Scientist: The target is the 3'-5' exonuclease from Bacteroidota.
Target sequence: MSKRHFIIYDLEATCWRSRAPKRVEVIEIGAVKVNELLEIVDEFCVFVKPTLHPQISKFCTQLTSITQSDVDCAPFFDEAIEAFEDWIDPKVSRAVLMSWGEFDKRQLLTDANLHEIELPWLRYHACLQHHYSRWKGSKNQIGLKSAMELEGLSYAGTQHRAIEDARNMAQLFRVIAEPMDLVNPK
Starting binder sequence: MNLDKMTPSELADFVAENDFSKFSSKEIKENFSPFVVDKLAILAVSLLLKGKEEVIEKIESIIDKFNE

The two are predicted to dock like this:
């Protein structure tokens, strides 16, 4: 049998303290590859150089710890997303991408559109936040850290870094997947 | 029937027992919410361990049409 896996991922994007109409762009992709036994079997992390607003705000660096130097040395989105796609290897495996919220898929599609790239493999995608919140009976969307606390887990690492969020989502998924009936259908 | 309330196992059985191959993209979008399509995407991976290739192919067809 071919290996199958979940790709649990998170993005960081440009952001500003002051309100101005600026197009947000991806600056970090962090992901973990999780097999059907819910084990992390690989990791991926890349910084991305923004195109429209290449100067990283002080607010963005304070929030994410991503510096101007990190992105200046990074590939642009077209090369970064190609590396991500190669790592996913979607033609060989039936991968499903999983993010916490809806922002990540929308932002990948937005940046792909800017660079005139199609991401057909992104159609196999789930946002865990809505499913988790419904399962808990909450009318409000539960954030990742709060969800981990409700399940008796502590967030490990630095918040707002994509690879750390991806690792923590994988830890949460390992705990909730079976009780939520996500991985053992009859 | 309210598909949104189905567990993933119930949804897998529902897809296995029905034929949506004749549905247009519009008909798929009218019957399957984004919430349900997310569950179907997760099932497309989970069902491989169970060897349920026919159900997986039905799921993939639904997802493909939803995204047309």
């Amino acid at each position: 049998m071919s290996k199958r896996h979940f790709i649990i991922y998170d993005l960081e994007a440009t952001c500003w303290r002051s309100r101005a109409p600026k197009r947000v762009e991806v600056i970090e992709i962090g992901a973990v590859k999780v097999n059907e036994l819910l084990e992390i079997v690989d990791e991926f992390c890349v910084f991305v150089k923004p195109t429209l607003h290449p100067q990283i705000s002080k607010f963005c660096t304070q929030l994410t710890s991503i510096t101007q130097s990190d992105v200046d040395c990074a590939p642009f989105f077209d090369e970064a997303i190609e590396a991500f796609e190669d790592w996913i290897d979607p033609k060989v495996s039936r991968a499903v991408l999983m993010s916490w919220g809806e922002f990540d898929k929308r932002q990948l599609l937005t940046d792909a559109n800017l660079h005139e790239i199609e991401l057909p493999w992104l159609r196999y995608h789930a946002c865990l936040q809505h499913h988790y919140s419904r399962w808990k009976g909450s009318k409000n969307q539960i954030g990742l850290k709060s969800a981990m606390e409700l399940e008796g887990l502590s967030y490990a690492g630095t918040q707002h870094r994509a690879i750390e969020d991806a690792r923590n989502m994988a830890q949460l998924f390992r705990v909730i997947a079976e009780p939520m009936d996500l991985v053992n259908p009859k | 029937m309210n598909l949104d309330k189905m567990t993933p196992s119930e949804l897998a059985d529902f897809v296995a027992e029905n034929d949506f191959s004749k549905f247009s993209s519009k008909e798929i979008k009218e019957n399957f919410s984004p919430f349900v399509v997310d569950k179907l995407a997760i099932l497309a991976v989970s069902l491989l361990l169970k060897g349920k290739e026919e159900v997986i192919e039905k799921i993939e067809s639904i997802i493909d049409k939803f995204n047309e």
Binding effects here are inferred from computed models of the complex and the confidence attached to them; nothing is measured. The first trial pairs L43Y on the binder's helix 3 with I63K on its helix 4. What happens?

Colleague: The pair is predicted to be strongly harmful, so the starting design stays the working design. Leu43 packs against the target's Pro185, and Ile63 rests on the target's Arg123 and Tyr124. With both changed, the model has no trustworthy placement for the binder, so there are no new contacts to compare. One likely factor is charge: Lys63 would put a positive group beside the positive Arg123. The trial can't say how much L43Y contributes.

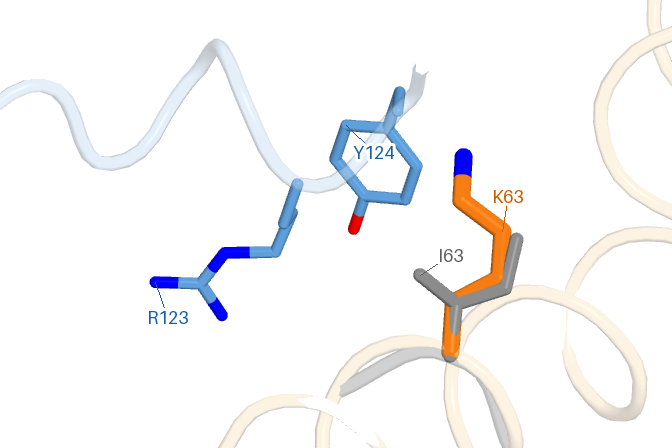
I63K, laid onto the earlier design's pose, with the old side chain in gray, the new one in orange and the target's Arg123 and Tyr124 in blue. Dashes in these pictures mark polar contacts in a single prediction; some don't hold up in repeat predictions, and the text doesn't count them.

Scientist: Next is F35E on helix 3, together with I56D on helix 4. Glu35 would sit near a positive arginine, so does the charge help?

Colleague: The calculation disfavors this pair heavily, and the working design is unchanged. Phe35 packs on the target's His130, His131 and Arg134, while Ile56 only grazes Arg94. Again the variant gets no dependable pose. My inference is that losing the aromatic surface at 35 costs more than a negative charge near Arg134 could return. Ile56 has so little contact that its share is unclear.

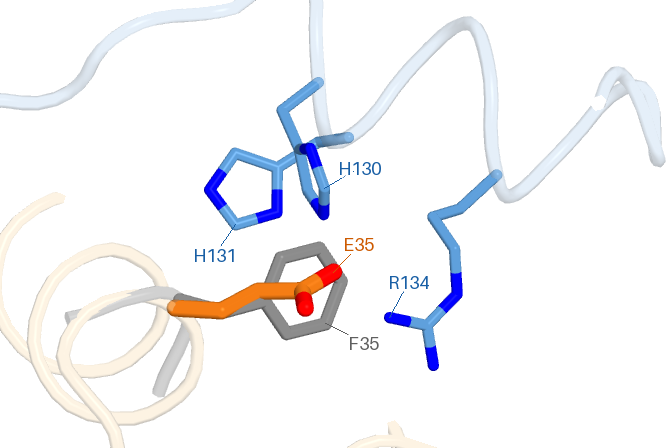
F35E, laid onto the earlier design's pose, beside the target's His130, His131 and Arg134.

Scientist: The third trial joins A41L, in the middle of helix 3, with E53G on helix 4. Leucine offers more greasy surface. Is that useful here?

Colleague: By the model, this version is much less likely to bind, and it isn't carried forward. Ala41 sits against the target's Val96, and Glu53 has no lasting contact with the target. The binder's position becomes uncertain once both change. Leucine suits Val96 in polarity, so size is the likelier problem: the extra bulk may not fit. E53G could also matter, since glycine tends to loosen a helix.

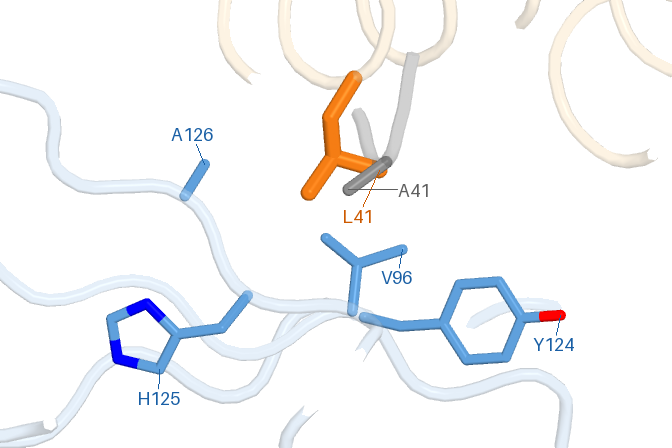
A41L, with the target's Val96, Tyr124, His125 and Ala126.

Scientist: Now two more helix 3 positions change together: D38Y and I42V. One is a drastic swap, the other a mild one.

Colleague: Together they are predicted to bind far worse, so the working design stands. Asp38 packs on the target's Ala126 and His131, and its side chain hydrogen-bonds to the backbone of Cys127. Ile42 fills a greasy spot formed by Phe6, Ala126 and Leu182. No reliable pose emerges for the variant. The bulky ring replacing a small acid is the more obvious suspect, though valine also gives up a little hydrophobic surface.

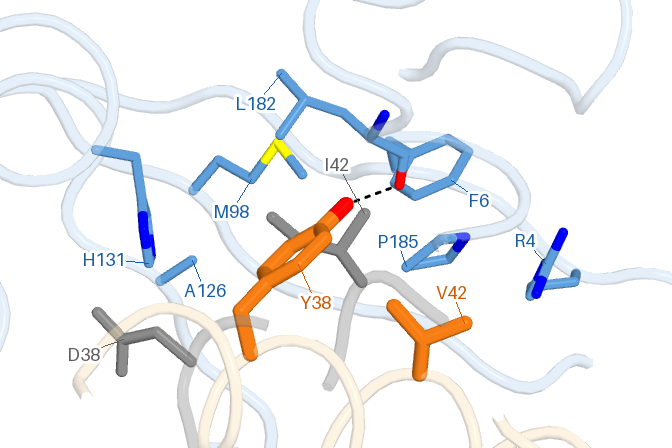
D38Y and I42V, with target residues including Phe6, Ala126, His131 and Leu182.

Scientist: Position 41 comes up again, this time as A41V, alongside D64Q near the end of helix 4.

Colleague: This is another large predicted loss, and neither substitution is kept. Asp64 forms a salt bridge with the target's Arg123 and a hydrogen bond to Tyr124, while Ala41 lies on Val96. The modelled placement can't be trusted after the change. Glutamine is close to aspartate in polarity but has no charge, so it can't keep the salt bridge, which probably hurts. Valine's added bulk at 41 may hurt too.

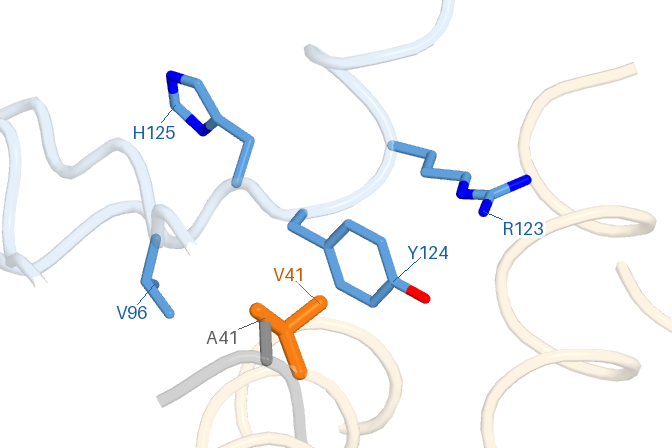
A41V, with the target's Val96, Arg123, Tyr124 and His125.

Scientist: The sixth trial tests D38S, a small polar replacement, with K50Y in the loop between helices 3 and 4.

Colleague: The pair is predicted to be very damaging, and the working design remains as it was. Asp38 has the contacts already described, with Ala126, His131 and the backbone of Cys127. Lys50 only brushes the target's Asn184 and Pro185. The model loses its confident pose, and these contacts don't reveal which substitution is responsible. Serine is at least small and polar, so this result alone shouldn't rule it out.

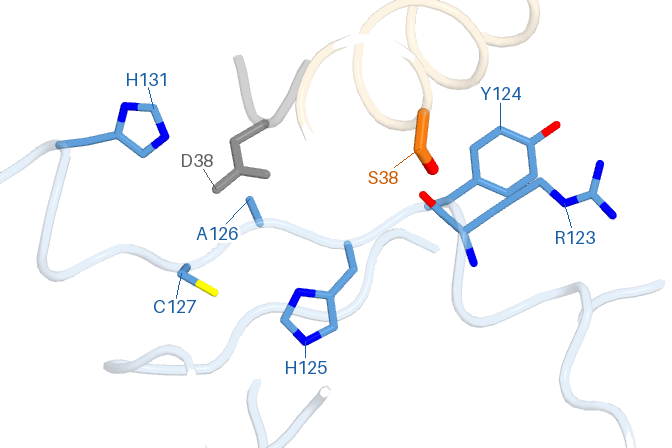
D38S, laid onto the earlier design's pose, near target residues including Ala126, Cys127 and His131.

Scientist: Next, F35Y on helix 3 is combined with N67H at the end of helix 4. Both new side chains are aromatic and can hydrogen-bond.

Colleague: This version is more likely to bind, by the model, and becomes the working design. Tyr35 still packs on the target's His130, His131 and Arg134, and His67 still packs on Arg123. A hydrogen bond from Lys52 to the backbone of Lys186 disappears. The listed contacts therefore don't account for the gain. Tyrosine may suit the polar, partly charged surroundings at 35 better than phenylalanine, but the credit belongs to the pair.

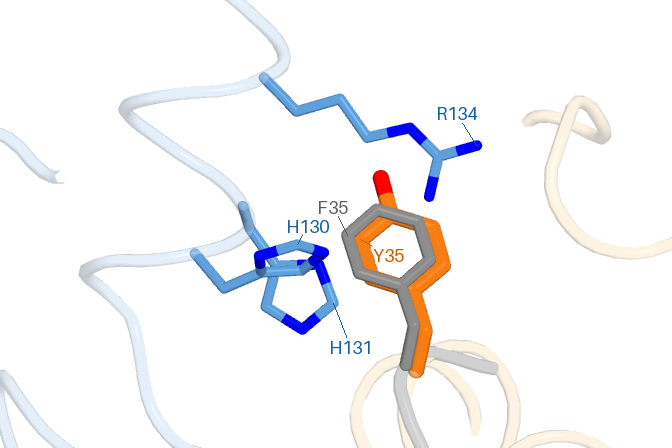
F35Y, with the target's His130, His131 and Arg134.

Scientist: From that new working design, the next trial makes D38F and K50L. Both replace a charged side chain with a greasy one.

Colleague: The calculation strongly disfavors it, so both are dropped. Asp38 keeps its earlier contacts in the working design. Lys50 now packs on the target's Asn184, and its side chain hydrogen-bonds to the backbone of Pro185. The altered binder has no settled position in the model. Neither phenylalanine nor leucine has a side chain that can hydrogen-bond, so the likely cost is two polar links, one at each site.

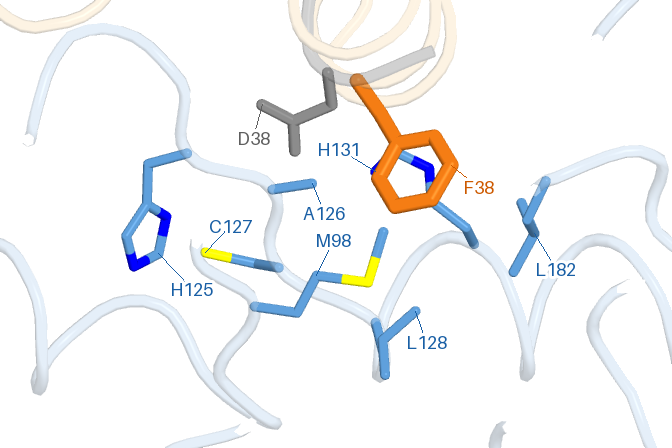
D38F, with target residues including Ala126, Cys127, His131 and Leu182.

Scientist: Helix 4 gets both substitutions this time: D64M and H67E. A negative charge leaves one position and another arrives nearby.

Colleague: The exchange doesn't pay: it is predicted to bind far worse, and the working design holds. Asp64 pairs with the target's Arg123 and hydrogen-bonds to Tyr124, and His67 packs on the same arginine. No firm pose is left to show whether Glu67 reaches Arg123. The inference is that a negative charge matters at 64 itself, and that one at 67 is no substitute.

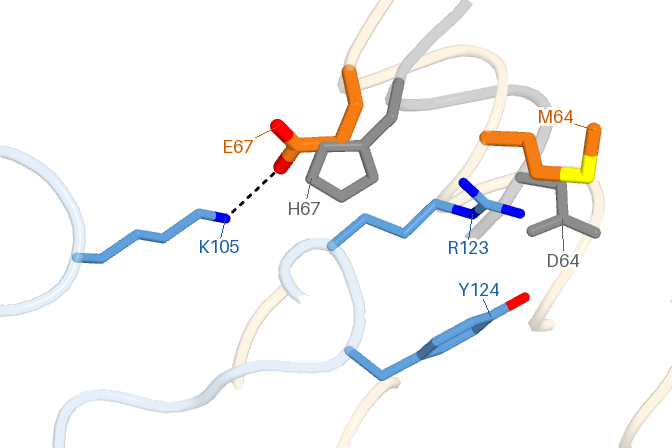
D64M and H67E, with the target's Lys105, Arg123 and Tyr124.

Scientist: The tenth trial puts K39L on helix 3 and takes position 67 back to its starting residue with H67N.

Colleague: That combination is much less likely to bind, by the model, so Lys39 and His67 both stay. Lys39 packs on the target's His131, and His67 on Arg123. The new placement is too uncertain to read. Asparagine lacks histidine's ring and may cover Arg123 less well, but the starting design carried it with a usable pose. The contacts leave the size of this drop unexplained.

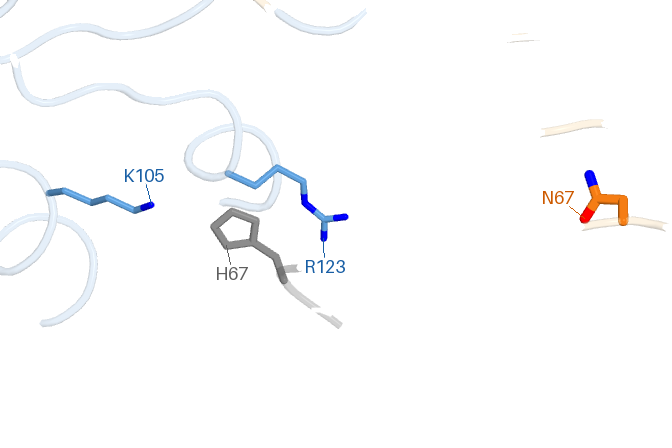
H67N, laid onto the earlier design's pose, beside the target's Lys105 and Arg123.

Scientist: Position 35 now goes back as well, with Y35F, alongside F14L on helix 1.

Colleague: This one is predicted to bind worse, a plain loss rather than a collapse, and the working design keeps Tyr35. Phe35 packs on the same three target residues, His130, His131 and Arg134. Position 14 has no steady target contact before or after, and Ser9 even gains packing on Pro185. The loss fits the idea that tyrosine's hydroxyl is useful here, but F14L could act through the binder's own packing.

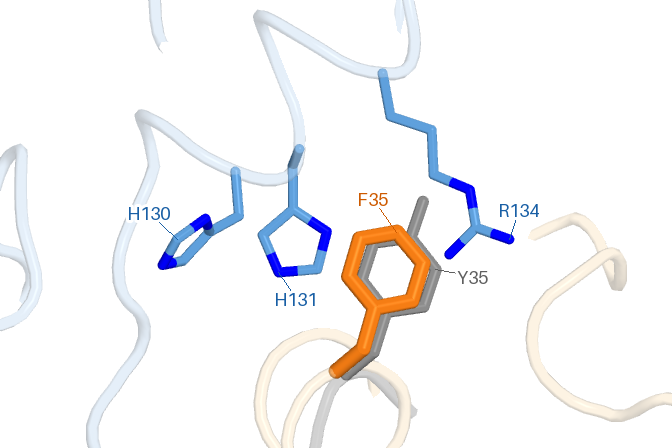
Y35F, with the target's His130, His131 and Arg134.

Scientist: A41V returns, now paired with K50L. Does valine do better with a different partner?

Colleague: No, the pair is predicted to be severely harmful and is set aside. This time the contacts can be read. Ala41 barely meets Val96 and His125, whereas Val41 packs on both and on Tyr124. Leu50 packs on Pro185 but loses Lys50's packing on Asn184 and its hydrogen bond to the backbone of Pro185. Glu60 also loses a salt bridge with the target's Arg4. More greasy contact evidently doesn't make up for the lost polar links.

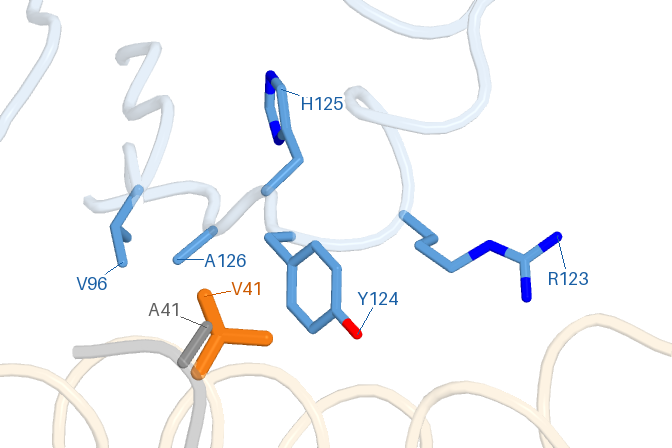
A41V, with the target's Val96, Arg123, Tyr124, His125 and Ala126.

Scientist: D38S is tried again, this time with P8A near the start of helix 1.

Colleague: The calculation favors this pair, and it becomes the working design. Ser38 still packs on the target's Ala126 and trades the hydrogen bond to Cys127's backbone for one to His131. Ala8 stays on Asp181 and adds a backbone hydrogen bond to it. Lys39 leaves His131 to form a salt bridge with Asp181 and pack on Leu182, and Ser9 packs on Lys186. Glu53 loses its salt bridge with Arg94. On balance, new polar links near Asp181 may explain the gain, though the two substitutions can't be separated.

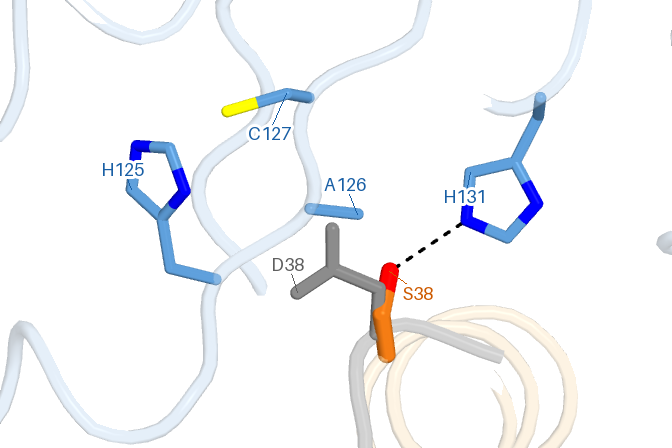
D38S, with the target's His125, Ala126, Cys127 and His131.

Scientist: Starting from there, I42G on helix 3 is paired with L49M in the loop that follows.

Colleague: It is predicted to bind far worse, and neither substitution is kept. Ile42 packs on the target's Phe6, Ala126 and Leu182, and Leu49 on Glu36 and Leu37. The model no longer places the binder with confidence. Glycine has no side chain to fill that greasy spot, which is the likelier source of harm. Methionine is still hydrophobic, so its effect is harder to guess.

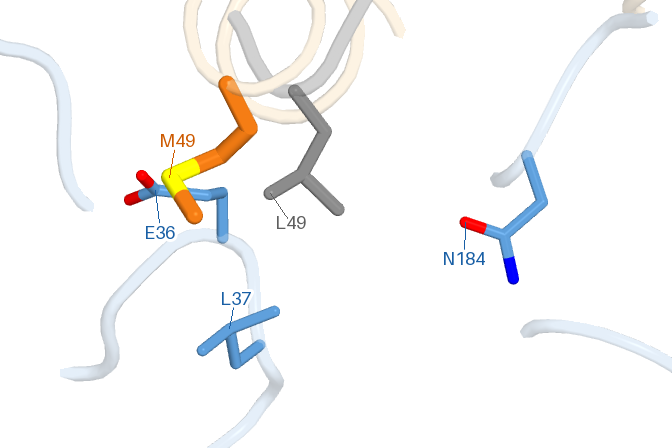
L49M, laid onto the earlier design's pose, with the target's Glu36, Leu37 and Asn184.

Scientist: The next trial goes the other way on size, with S38K and I42F, both on helix 3.

Colleague: This is also a large predicted loss, so Ser38 and Ile42 remain. Ser38 touches Ala126 and hydrogen-bonds to the target's His131, while Ile42 has the greasy contacts just mentioned. Confidence in the pose is lost. Both newcomers are much larger than what they replace, so crowding is a reasonable inference, with no way to divide the blame.

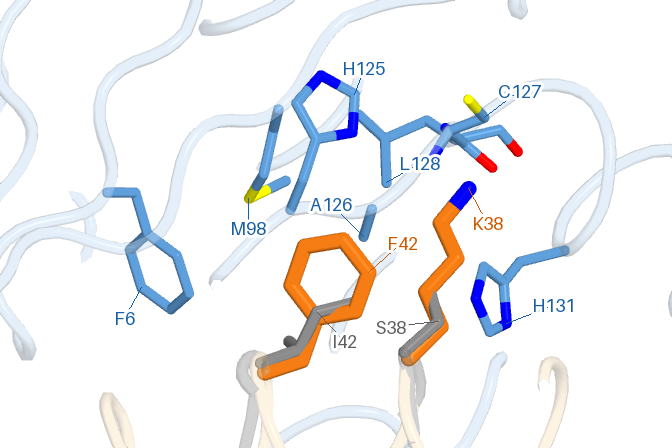
S38K and I42F, laid onto the earlier design's pose, near target residues including Phe6, Ala126 and His131.

Scientist: K39L comes back too, now with L47I in the loop after helix 3. It would remove the lysine that pairs with Asp181.

Colleague: Even so, the pair is predicted to bind better, and it is carried forward. Leu39 gives up the salt bridge with Asp181 and the packing on Leu182, and rests on the target's His131. Ile47 moves from Pro185 to Glu36 and Val183. The whole pose shifts: Ser9 now hydrogen-bonds to Asp181 instead of Lys186's backbone, Val45 reaches Ala95, and Asp4 swaps its salt bridge with Arg134 for a backbone hydrogen bond. Ala8 loses its backbone hydrogen bond. With so much moving, no single contact explains the gain.

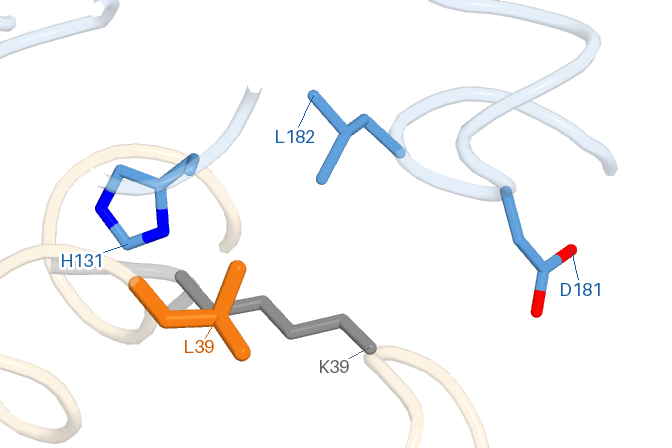
K39L, with the target's His131, Asp181 and Leu182.

Scientist: So which design ends up best overall?

Colleague: This last one, carrying P8A, F35Y, D38S, K39L, L47I and N67H. It is predicted to bind far better than the start, with a confident modelled interface, though whether it really binds is unknown.
Final binder sequence: MNLDKMTASELADFVAENDFSKFSSKEIKENFSPYVVSLLAILAVSILLKGKEEVIEKIESIIDKFHE

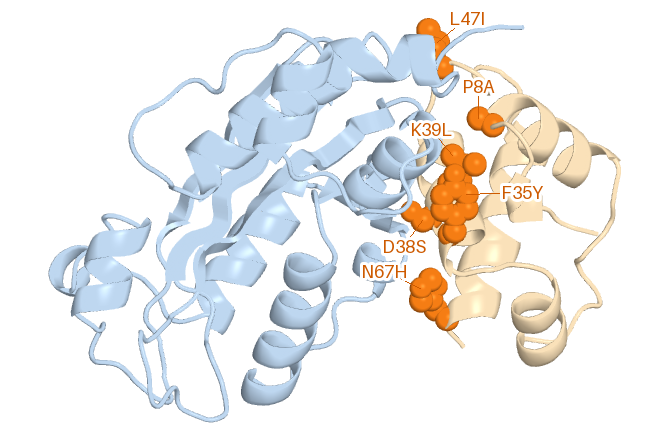
The whole final complex, with the target in pale blue, the binder in pale orange and the side chains that differ from the start as orange spheres.

Scientist: What does this target want from a binder, then?

Colleague: The predictions favor a helix 3 that meets the target closely with side chains of the right size. Position 35 wants an aromatic, with tyrosine preferred to phenylalanine. Position 38 wants something small and polar: serine sits in the best design, although it failed beside K50Y, and tyrosine, phenylalanine and lysine all appear in failed pairs. Keep alanine at 41, since valine and leucine never succeed, and isoleucine at 42, where valine, glycine and phenylalanine all fail.

On helix 4, keep aspartate at 64 to face Arg123, and glutamate at 60 to pair with Arg94. Avoid a positive charge at 63. Histidine at 67 looks favorable, but it arrived together with Tyr35. In the loop, lysine at 50 is the safer choice, because tyrosine and leucine appear only in failures.

Leucine at 39 is a caution about context: it fails in one background and succeeds in another. Every trial changes two residues, so these are leanings, and single substitutions would be the way to test them.